User: The target is sulfurtransferase complex subunit TusC from a Porticoccaceae bacterium: MTNTTHSGGPEPTDTSPEKNILLLCRSAPYGGALARETLETALAAGAMGYSVSLLFLDEGVWQLLDNQKPIAIHTKNHQAMLGALPLYEVDKLFVERSSLTQRQLNKRDINPGVTVLDTTEIKGLFQSSDCILSF

The starting binder is a nanobody: QVQLQESGGGLVQAGGSLRLSCAGSGRLPSDSIIAWFRQAPGKEREFVSSIFMDDGLLVYRDSVKGRFTIARDNAANAVYLQMNSLKPEDTAVYYCAAHLFYNNRTYWGQGTQVTVSS

Predicted structure:
Amino acid sequence: MTNTTHSGGPEPTDTSPEKNILLLCRSAPYGGALARETLETALAAGAMGYSVSLLFLDEGVWQLLDNQKPIAIHTKNHQAMLGALPLYEVDKLFVERSSLTQRQLNKRDINPGVTVLDTTEIKGLFQSSDCILSF
Amino acid sequence: QVQLQESGGGLVQAGGSLRLSCAGSGRLPSDSIIAWFRQAPGKEREFVSSIFMDDGLLVYRDSVKGRFTIARDNAANAVYLQMNSLKPEDTAVYYCAAHLFYNNRTYWGQGTQVTVSS
């Protein structure tokens, strides 16, 4: 078991040996504390050894842009947390295609290593998850 | 570039304490994460604790929570890991790592042995 100073979410409901947690990342990095709380929850769960996936959708897709540098000083900790996730074995990052296209974004505009999913693939992701937390 | 040097390892009886220190070749950057990992013989390296150097966010492996404390030592330009109530299961080589945000690279120290005897 691992710990964090973040007031993260509850333990996932368990079955069997592996617990898959899906975190829905819906908030822009500039829109308040929720985007940061999602990443802190991911760090805590990864440190505890859970299999953690992140799905970015809605305004959450703005968390994935590298071109935030004109205002990057208030978002640099957020980008650092995204870059640190692999240290905690959190490397399953997904983004909803429709959320990108609605904002005139494509895969070249976002961080590498994030997998774009369509509606069918998202349904599969939800179905394979033991716990889903929305932020 | 950062070169890291761990110190403070050794042999201690169960229930005892040790304090590990991680010093950088220069000032440890504020835009970084300093972390401790450990590797026991025949096992994979595992995360122990970390501190975000800019805002002080702390993360602990659950098995060490309440027994270990990570903190920066501003006077010494170092990060330390205070390990209390040590158990034989804590026996491992402990590694310090620095993940620098500006280049997204992780730098590792050489490791220091911690042995907890029953």
């Amino acid at each position: 078991m691992t710990n964090t100073t973040h007031s993260g979410g509850p333990e996932p409901t368990d079955t069997s040996p592996e617990k898959n947690i899906l975190l829905l990342c819906r908030s822009a990095p500039y829109g308040g504390a929720l985007a940061r709380e999602t990443l802190e929850t991911a760090l805590a769960a990864g440190a505890m050894g859970y299999s953690v996936s992140l799905l970015f959708l809605d305004e959450g897709v703005w968390q994935l842009l590298d071109n935030q540098k004109p205002i990057a000083i208030h978002t640099k900790n957020h980008q650092a947390m995204l870059g640190a996730l692999p240290l905690y074995e959190v490397d399953k990052l997904f983004v909803e295609r429709s959320s990108l296209t609605q904002r005139q974004l494509n895969k070249r505009d976002i961080n590498p290593g994030v997998t774009v999913l369509d509606t069918t693939e998202i349904k599969g992701l939800f179905q394979s998850s033991d716990c889903i937390l929305s932020f | 570039q950062v070169q890291l040097q761990e110190s403070g390892g050794g042999l201690v009886q169960a229930g005892g304490s040790l304090r590990l220190s991680c010093a950088g070749s220069g000032r440890l950057p504020s835009d970084s994460i300093i972390a401790w990992f450990r590797q026991a013989p025949g096992k994979e390296r595992e995360f122990v604790s970390s501190i975000f150097m800019d805002d002080g966010l702390l993360v602990y492996r659950d098995s060490v929570k309440g027994r270990f404390t990570i903190a920066r030592d501003n006077a010494a330009n170092a990060v330390y890991l205070q390990m209390n109530s040590l158990k034989p299961e804590d026996t491992a080589v402990y590694y310090c790592a620095a993940h620098l945000f500006y280049n997204n690279r992780t730098y590792w120290g050489q490791g220091t042995q911690v042995t907890v005897s029953s």

What is the site like?

Model: It is mostly helical. The target offers nonpolar surface at Leu43, Ala47, Ala80, Met81, Ala84, Leu87 and Tyr88, and polar groups at Arg36, Glu40, Lys76 and Asn77. Numbering is sequential along each chain, not an antibody scheme. All structures and outcomes here are computed, so experiments might show otherwise.

User: Each step is compared with the baseline, the best design so far. Does L57I+T106N bind more tightly or more loosely?

Model: More loosely, by prediction. Binder Leu57 originally rests against target Glu40, and binder Thr106 grazes target Leu87. The variant cannot be placed reliably, so its contacts offer no explanation. The baseline stays.

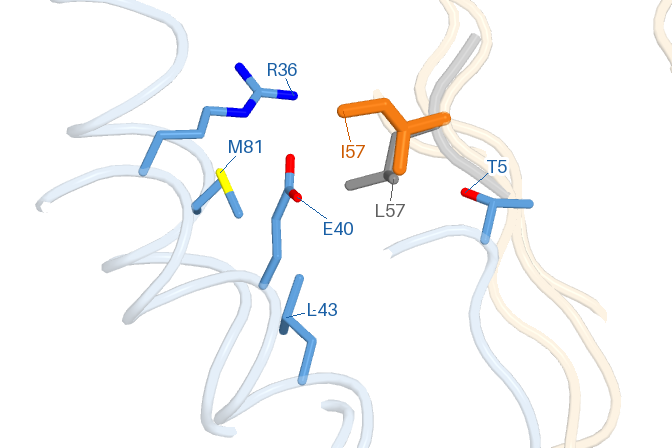
L57I laid onto the earlier pose near target Glu40 and Leu43, with the old side chain gray, the new orange and target residues blue. Dashes in these pictures mark polar contacts in a single prediction; the description keeps to bonds found in a majority of the models.

User: Is S50R+T106Q a stronger or weaker binder?

Model: Much weaker in the model, with no dependable pose. Binder Ser50 lies against target Tyr88 and hydrogen-bonds to it. Arginine may be too bulky there, though the mutation beside target Leu87 could also contribute.

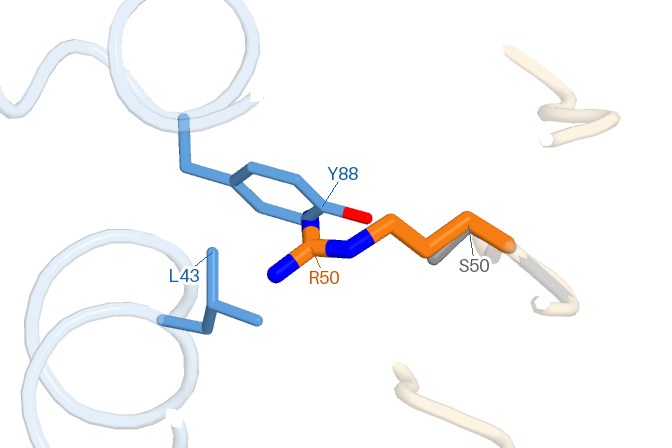
S50R laid onto the earlier pose, with target Leu43 and Tyr88.

User: Which way does binding move with I33Y+H99A?

Model: Sharply downward, as computed. Binder Ile33 lightly touches target Ala84 and Tyr88, while binder His99 skims target Gly83, Ala84 and Leu87. The variant's placement is uncertain; enlarging one side chain and shortening the other may spoil the fit.

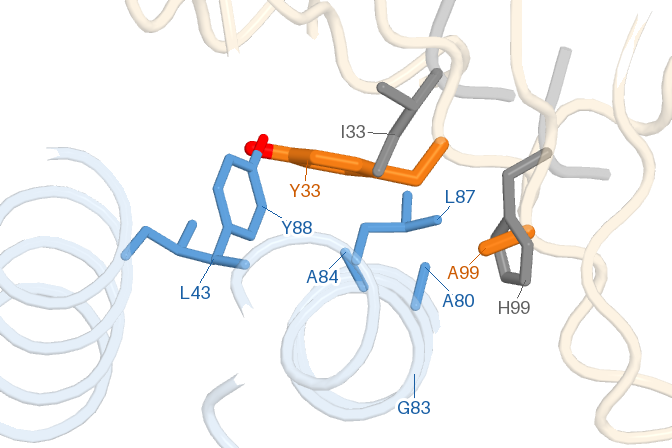
I33Y+H99A, with target Gly83, Ala84, Leu87 and Tyr88.

User: What does S50P+T106L do?

Model: It enhances predicted binding and becomes the baseline. Binder Pro50 keeps contact with target Tyr88 without serine's hydrogen bond, and binder Leu106 nestles against target Leu87, a nonpolar match. The pose shifts: binder Ala35 and Phe37 reach target Tyr88, and binder Asp31 hydrogen-bonds to target Asn77. This step alone cannot divide the credit.

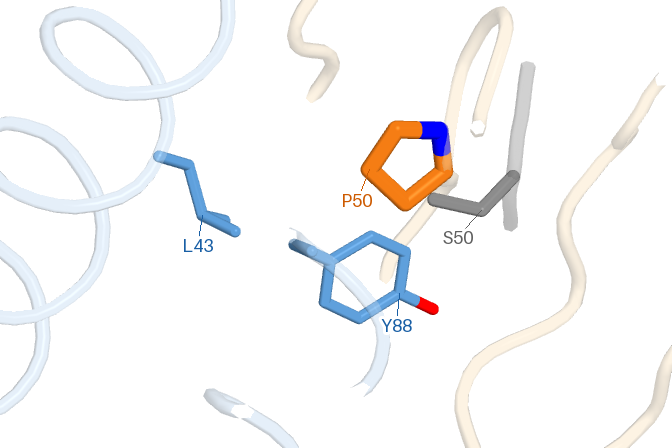
S50P, with target Leu43 and Tyr88.

User: Is L57S+Y102D beneficial, detrimental or neutral?

Model: Strongly detrimental, by prediction, leaving no trustworthy pose. Binder Leu57 normally leans on target Glu40, and binder Tyr102 brushes target Lys76. Both replacements are smaller and more polar, so lost packing is a plausible cause.

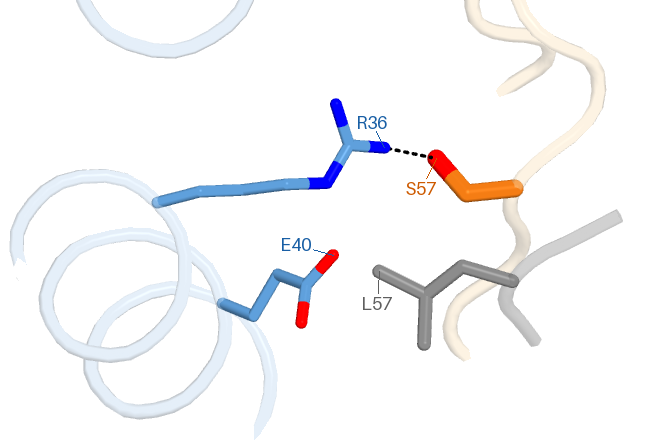
L57S, with target Arg36 and Glu40.

User: Does D31L+F101Y tighten or loosen binding?

Model: Neither; it is expected to bind about as well, and is not kept. Binder Leu31 only grazes target Asn77, where aspartate makes a hydrogen bond. Binder Tyr101 covers target Asn77, Ala80 and Met81 as phenylalanine does, suggesting either ring can serve here.

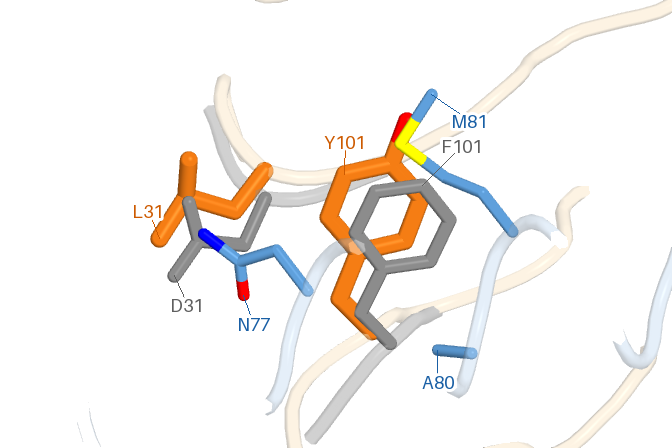
D31L+F101Y, with target Asn77, Ala80 and Met81.

User: Is I33V+F52V stronger or weaker than the baseline?

Model: Far weaker, as modelled. In the baseline, binder Ile33 meets target Tyr88, and binder Phe52 lies across target Leu43 and Met81. Two valines may underfill this hydrophobic patch, although their placement is unresolved.

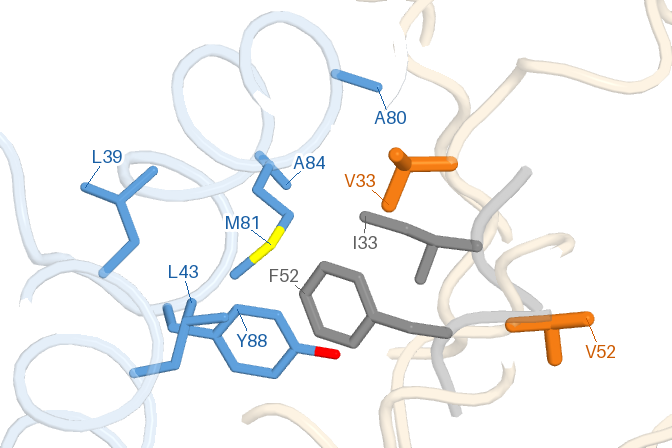
I33V+F52V, with target Leu43, Met81 and Tyr88.

User: In which direction does F52T alone take binding?

Model: Downward: predicted binding deteriorates. Binder Thr52 holds no lasting contact, whereas phenylalanine reaches target Leu43 and Met81. Binder Val59 picks up target Ala44 and Ala47, apparently too little to replace the large ring.

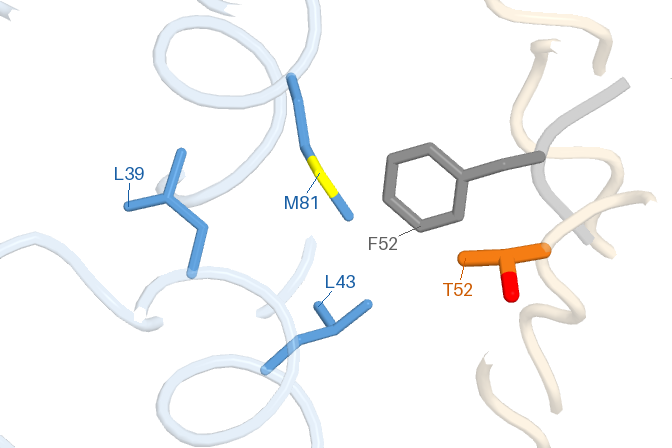
F52T, with target Leu39, Leu43 and Met81.

User: What is the effect of reverting with P50S?

Model: It leaves computed binding about unchanged, so proline stays. Binder Ser50 skims target Leu43 instead of resting on Tyr88, and the pose shifts. Binder His99 gains a hydrogen bond to target Tyr88 while binder Asp31 loses its own to target Asn77, among other exchanges. This variant is the start plus T106L alone, so that mutation appears to carry the earlier gain.

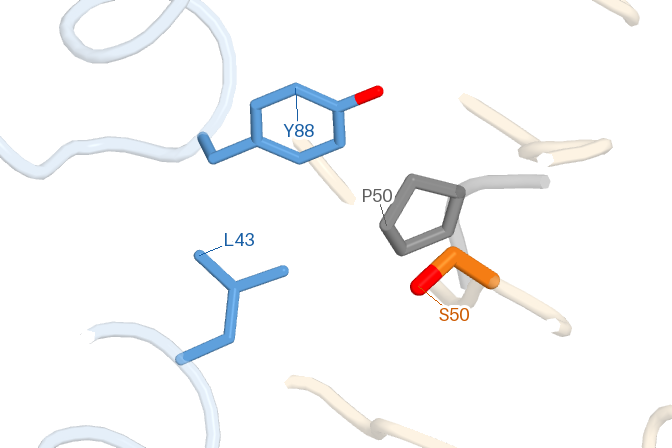
P50S, with target Leu43 and Tyr88.

User: Which label fits I33R+D55N: beneficial, detrimental or neutral?

Model: Highly detrimental in the prediction, with the pose in doubt. Binder Ile33 sits against target Tyr88, and binder Asp55 forms a salt bridge with target Arg36. The mutations may push a charge into nonpolar surroundings while removing a useful charge pair.

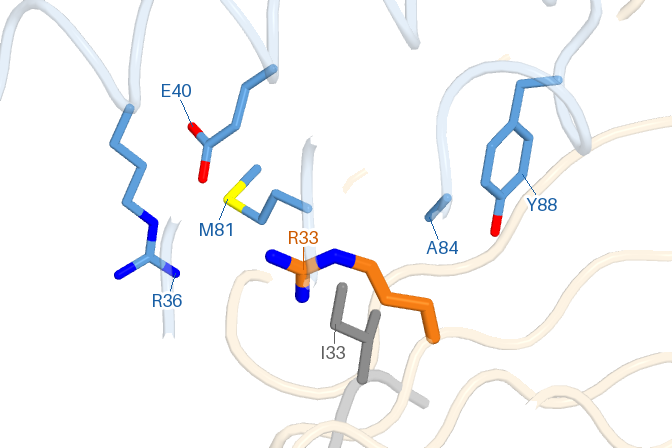
I33R, with target Met81, Ala84 and Tyr88.

User: Does I33L bind more tightly or more loosely?

Model: More tightly, by prediction, making it the baseline. Binder Leu33 contacts target Tyr88 just as isoleucine does. Elsewhere, binder Pro50, Phe52 and Trp108 gain contact with target Leu43, Glu40 and Leu87, respectively. The different branching may let neighbouring residues settle closer.

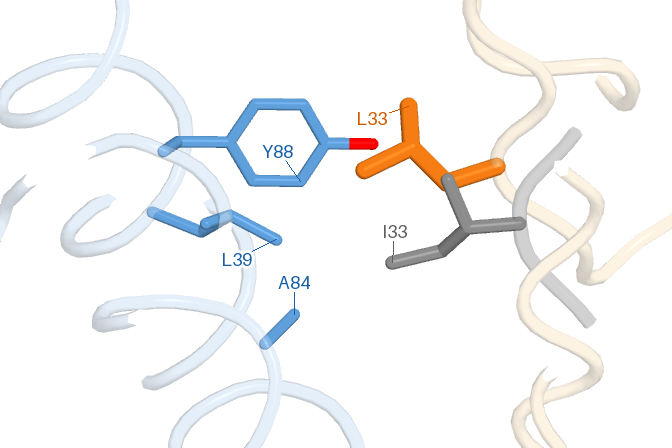
I33L, with target Leu39, Ala84 and Tyr88.

User: Is H99Y+Y102S stronger or weaker?

Model: Much weaker, as computed, and it cannot be positioned with confidence. Binder His99 fits against target Ala84, and binder Tyr102 lightly touches target Asn77. A larger ring at 99 might crowd the helix, but losing the ring at 102 could matter too.

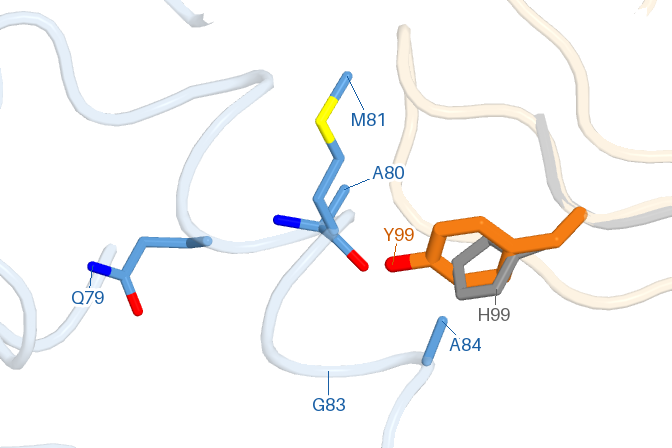
H99Y laid onto the earlier pose, with target Ala80, Gly83 and Ala84.

User: Which way does F101Q+N104Y move binding?

Model: Steeply downward in the model, without a reliable pose. Binder Phe101 covers target Ala80 and Met81, and binder Asn104 also meets that alanine. Glutamine may surrender hydrophobic contact, while tyrosine may need more room than is available.

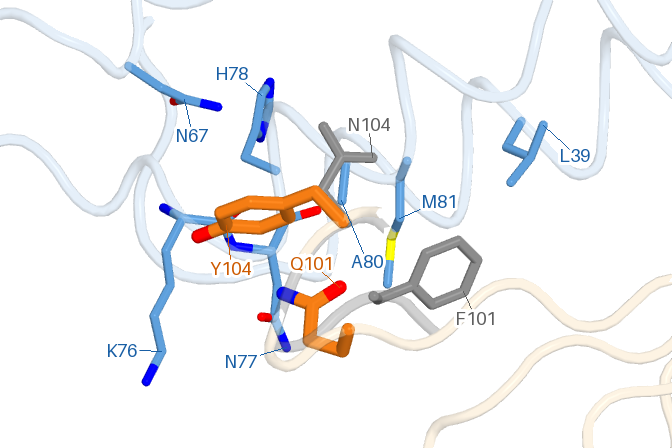
F101Q+N104Y laid onto the earlier pose, with target Asn77, Ala80 and Met81.

User: Explain what L33I+L57F does.

Model: It greatly enhances predicted binding and becomes the baseline. Binder Phe57 keeps leucine's contact with target Glu40 and also reaches Leu43, plausibly covering more nonpolar surface. Binder Ile33 now only brushes target Ala84 and Tyr88, and the contacts gained with I33L disappear. Meanwhile, binder Phe52 gains target Met81, and binder His99 gains target Ala80. Only L57F separates this design from the S50P+T106L baseline, so the advance over that design belongs to Phe57.

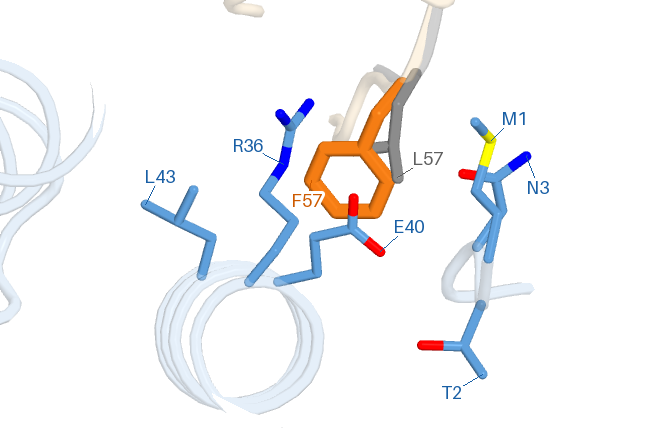
L57F with the old binder laid onto the new pose, showing target Arg36, Glu40 and Leu43.

User: How would you label F57L+F101Y?

Model: Strongly detrimental, as predicted, so it is dropped. Binder Leu57 retains target Glu40 but loses Leu43, and binder Tyr101 retains target Asn77 and Ala80 but loses Met81. Binder Phe52 also leaves target Arg36, and binder Val59 leaves target Ala44 and Ala47. Since F101Y is tolerated alongside D31L, losing Phe57 is the likelier cause.

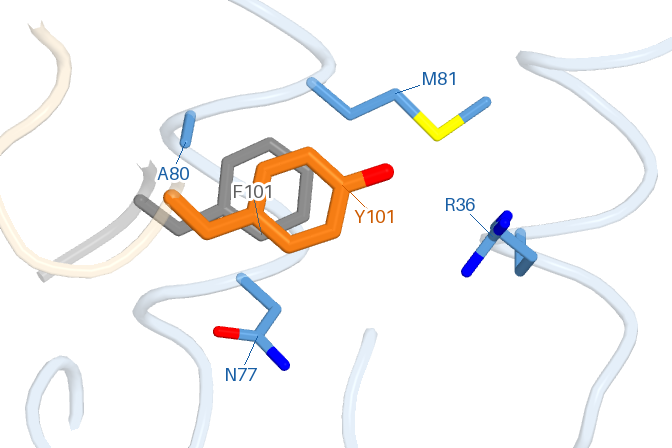
F101Y, with target Asn77, Ala80 and Met81.

User: Which design is best overall?

Model: The one carrying S50P+L57F+T106L, with a confidently modelled interface and far better predicted binding than the start: QVQLQESGGGLVQAGGSLRLSCAGSGRLPSDSIIAWFRQAPGKEREFVSPIFMDDGFLVYRDSVKGRFTIARDNAANAVYLQMNSLKPEDTAVYYCAAHLFYNNRLYWGQGTQVTVSS

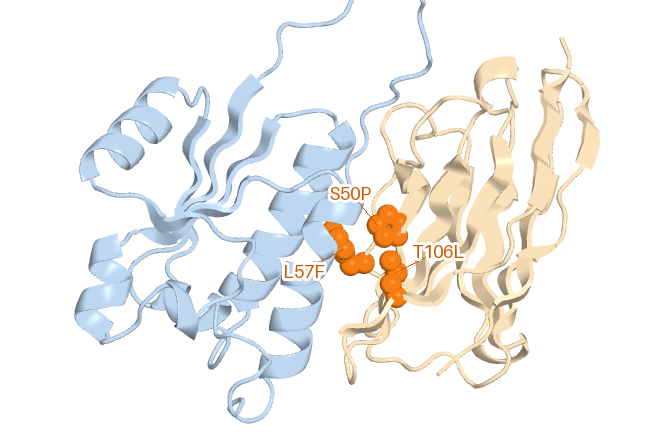
The whole final complex, with the target pale blue, the binder pale orange and side chains that differ from the start as orange spheres.

User: What does this target want from a binder?

Model: The predictions favor broad hydrophobic coverage of its helices. The clearest support is for binder Phe57 against target Glu40 and Leu43, binder Phe52 across target Leu43 and Met81, and binder Leu106 beside target Leu87.

Near target Tyr88, binder position 50 accepts proline or serine, and 33 suits leucine or isoleucine. Leucine does better there alongside Leu57 but is untested with Phe57. With less certainty, because the evidence comes from paired mutations, the predictions favor keeping the binder's aromatic ring at 101 and His99 near target Ala80, and binder Asp55 opposite target Arg36.

They disfavor shrinking the binder's rings at 52 and 57. Arginine at binder position 33 or 50 and tyrosine at 33, 99 or 104 also look worth avoiding, though each appears only with a second mutation.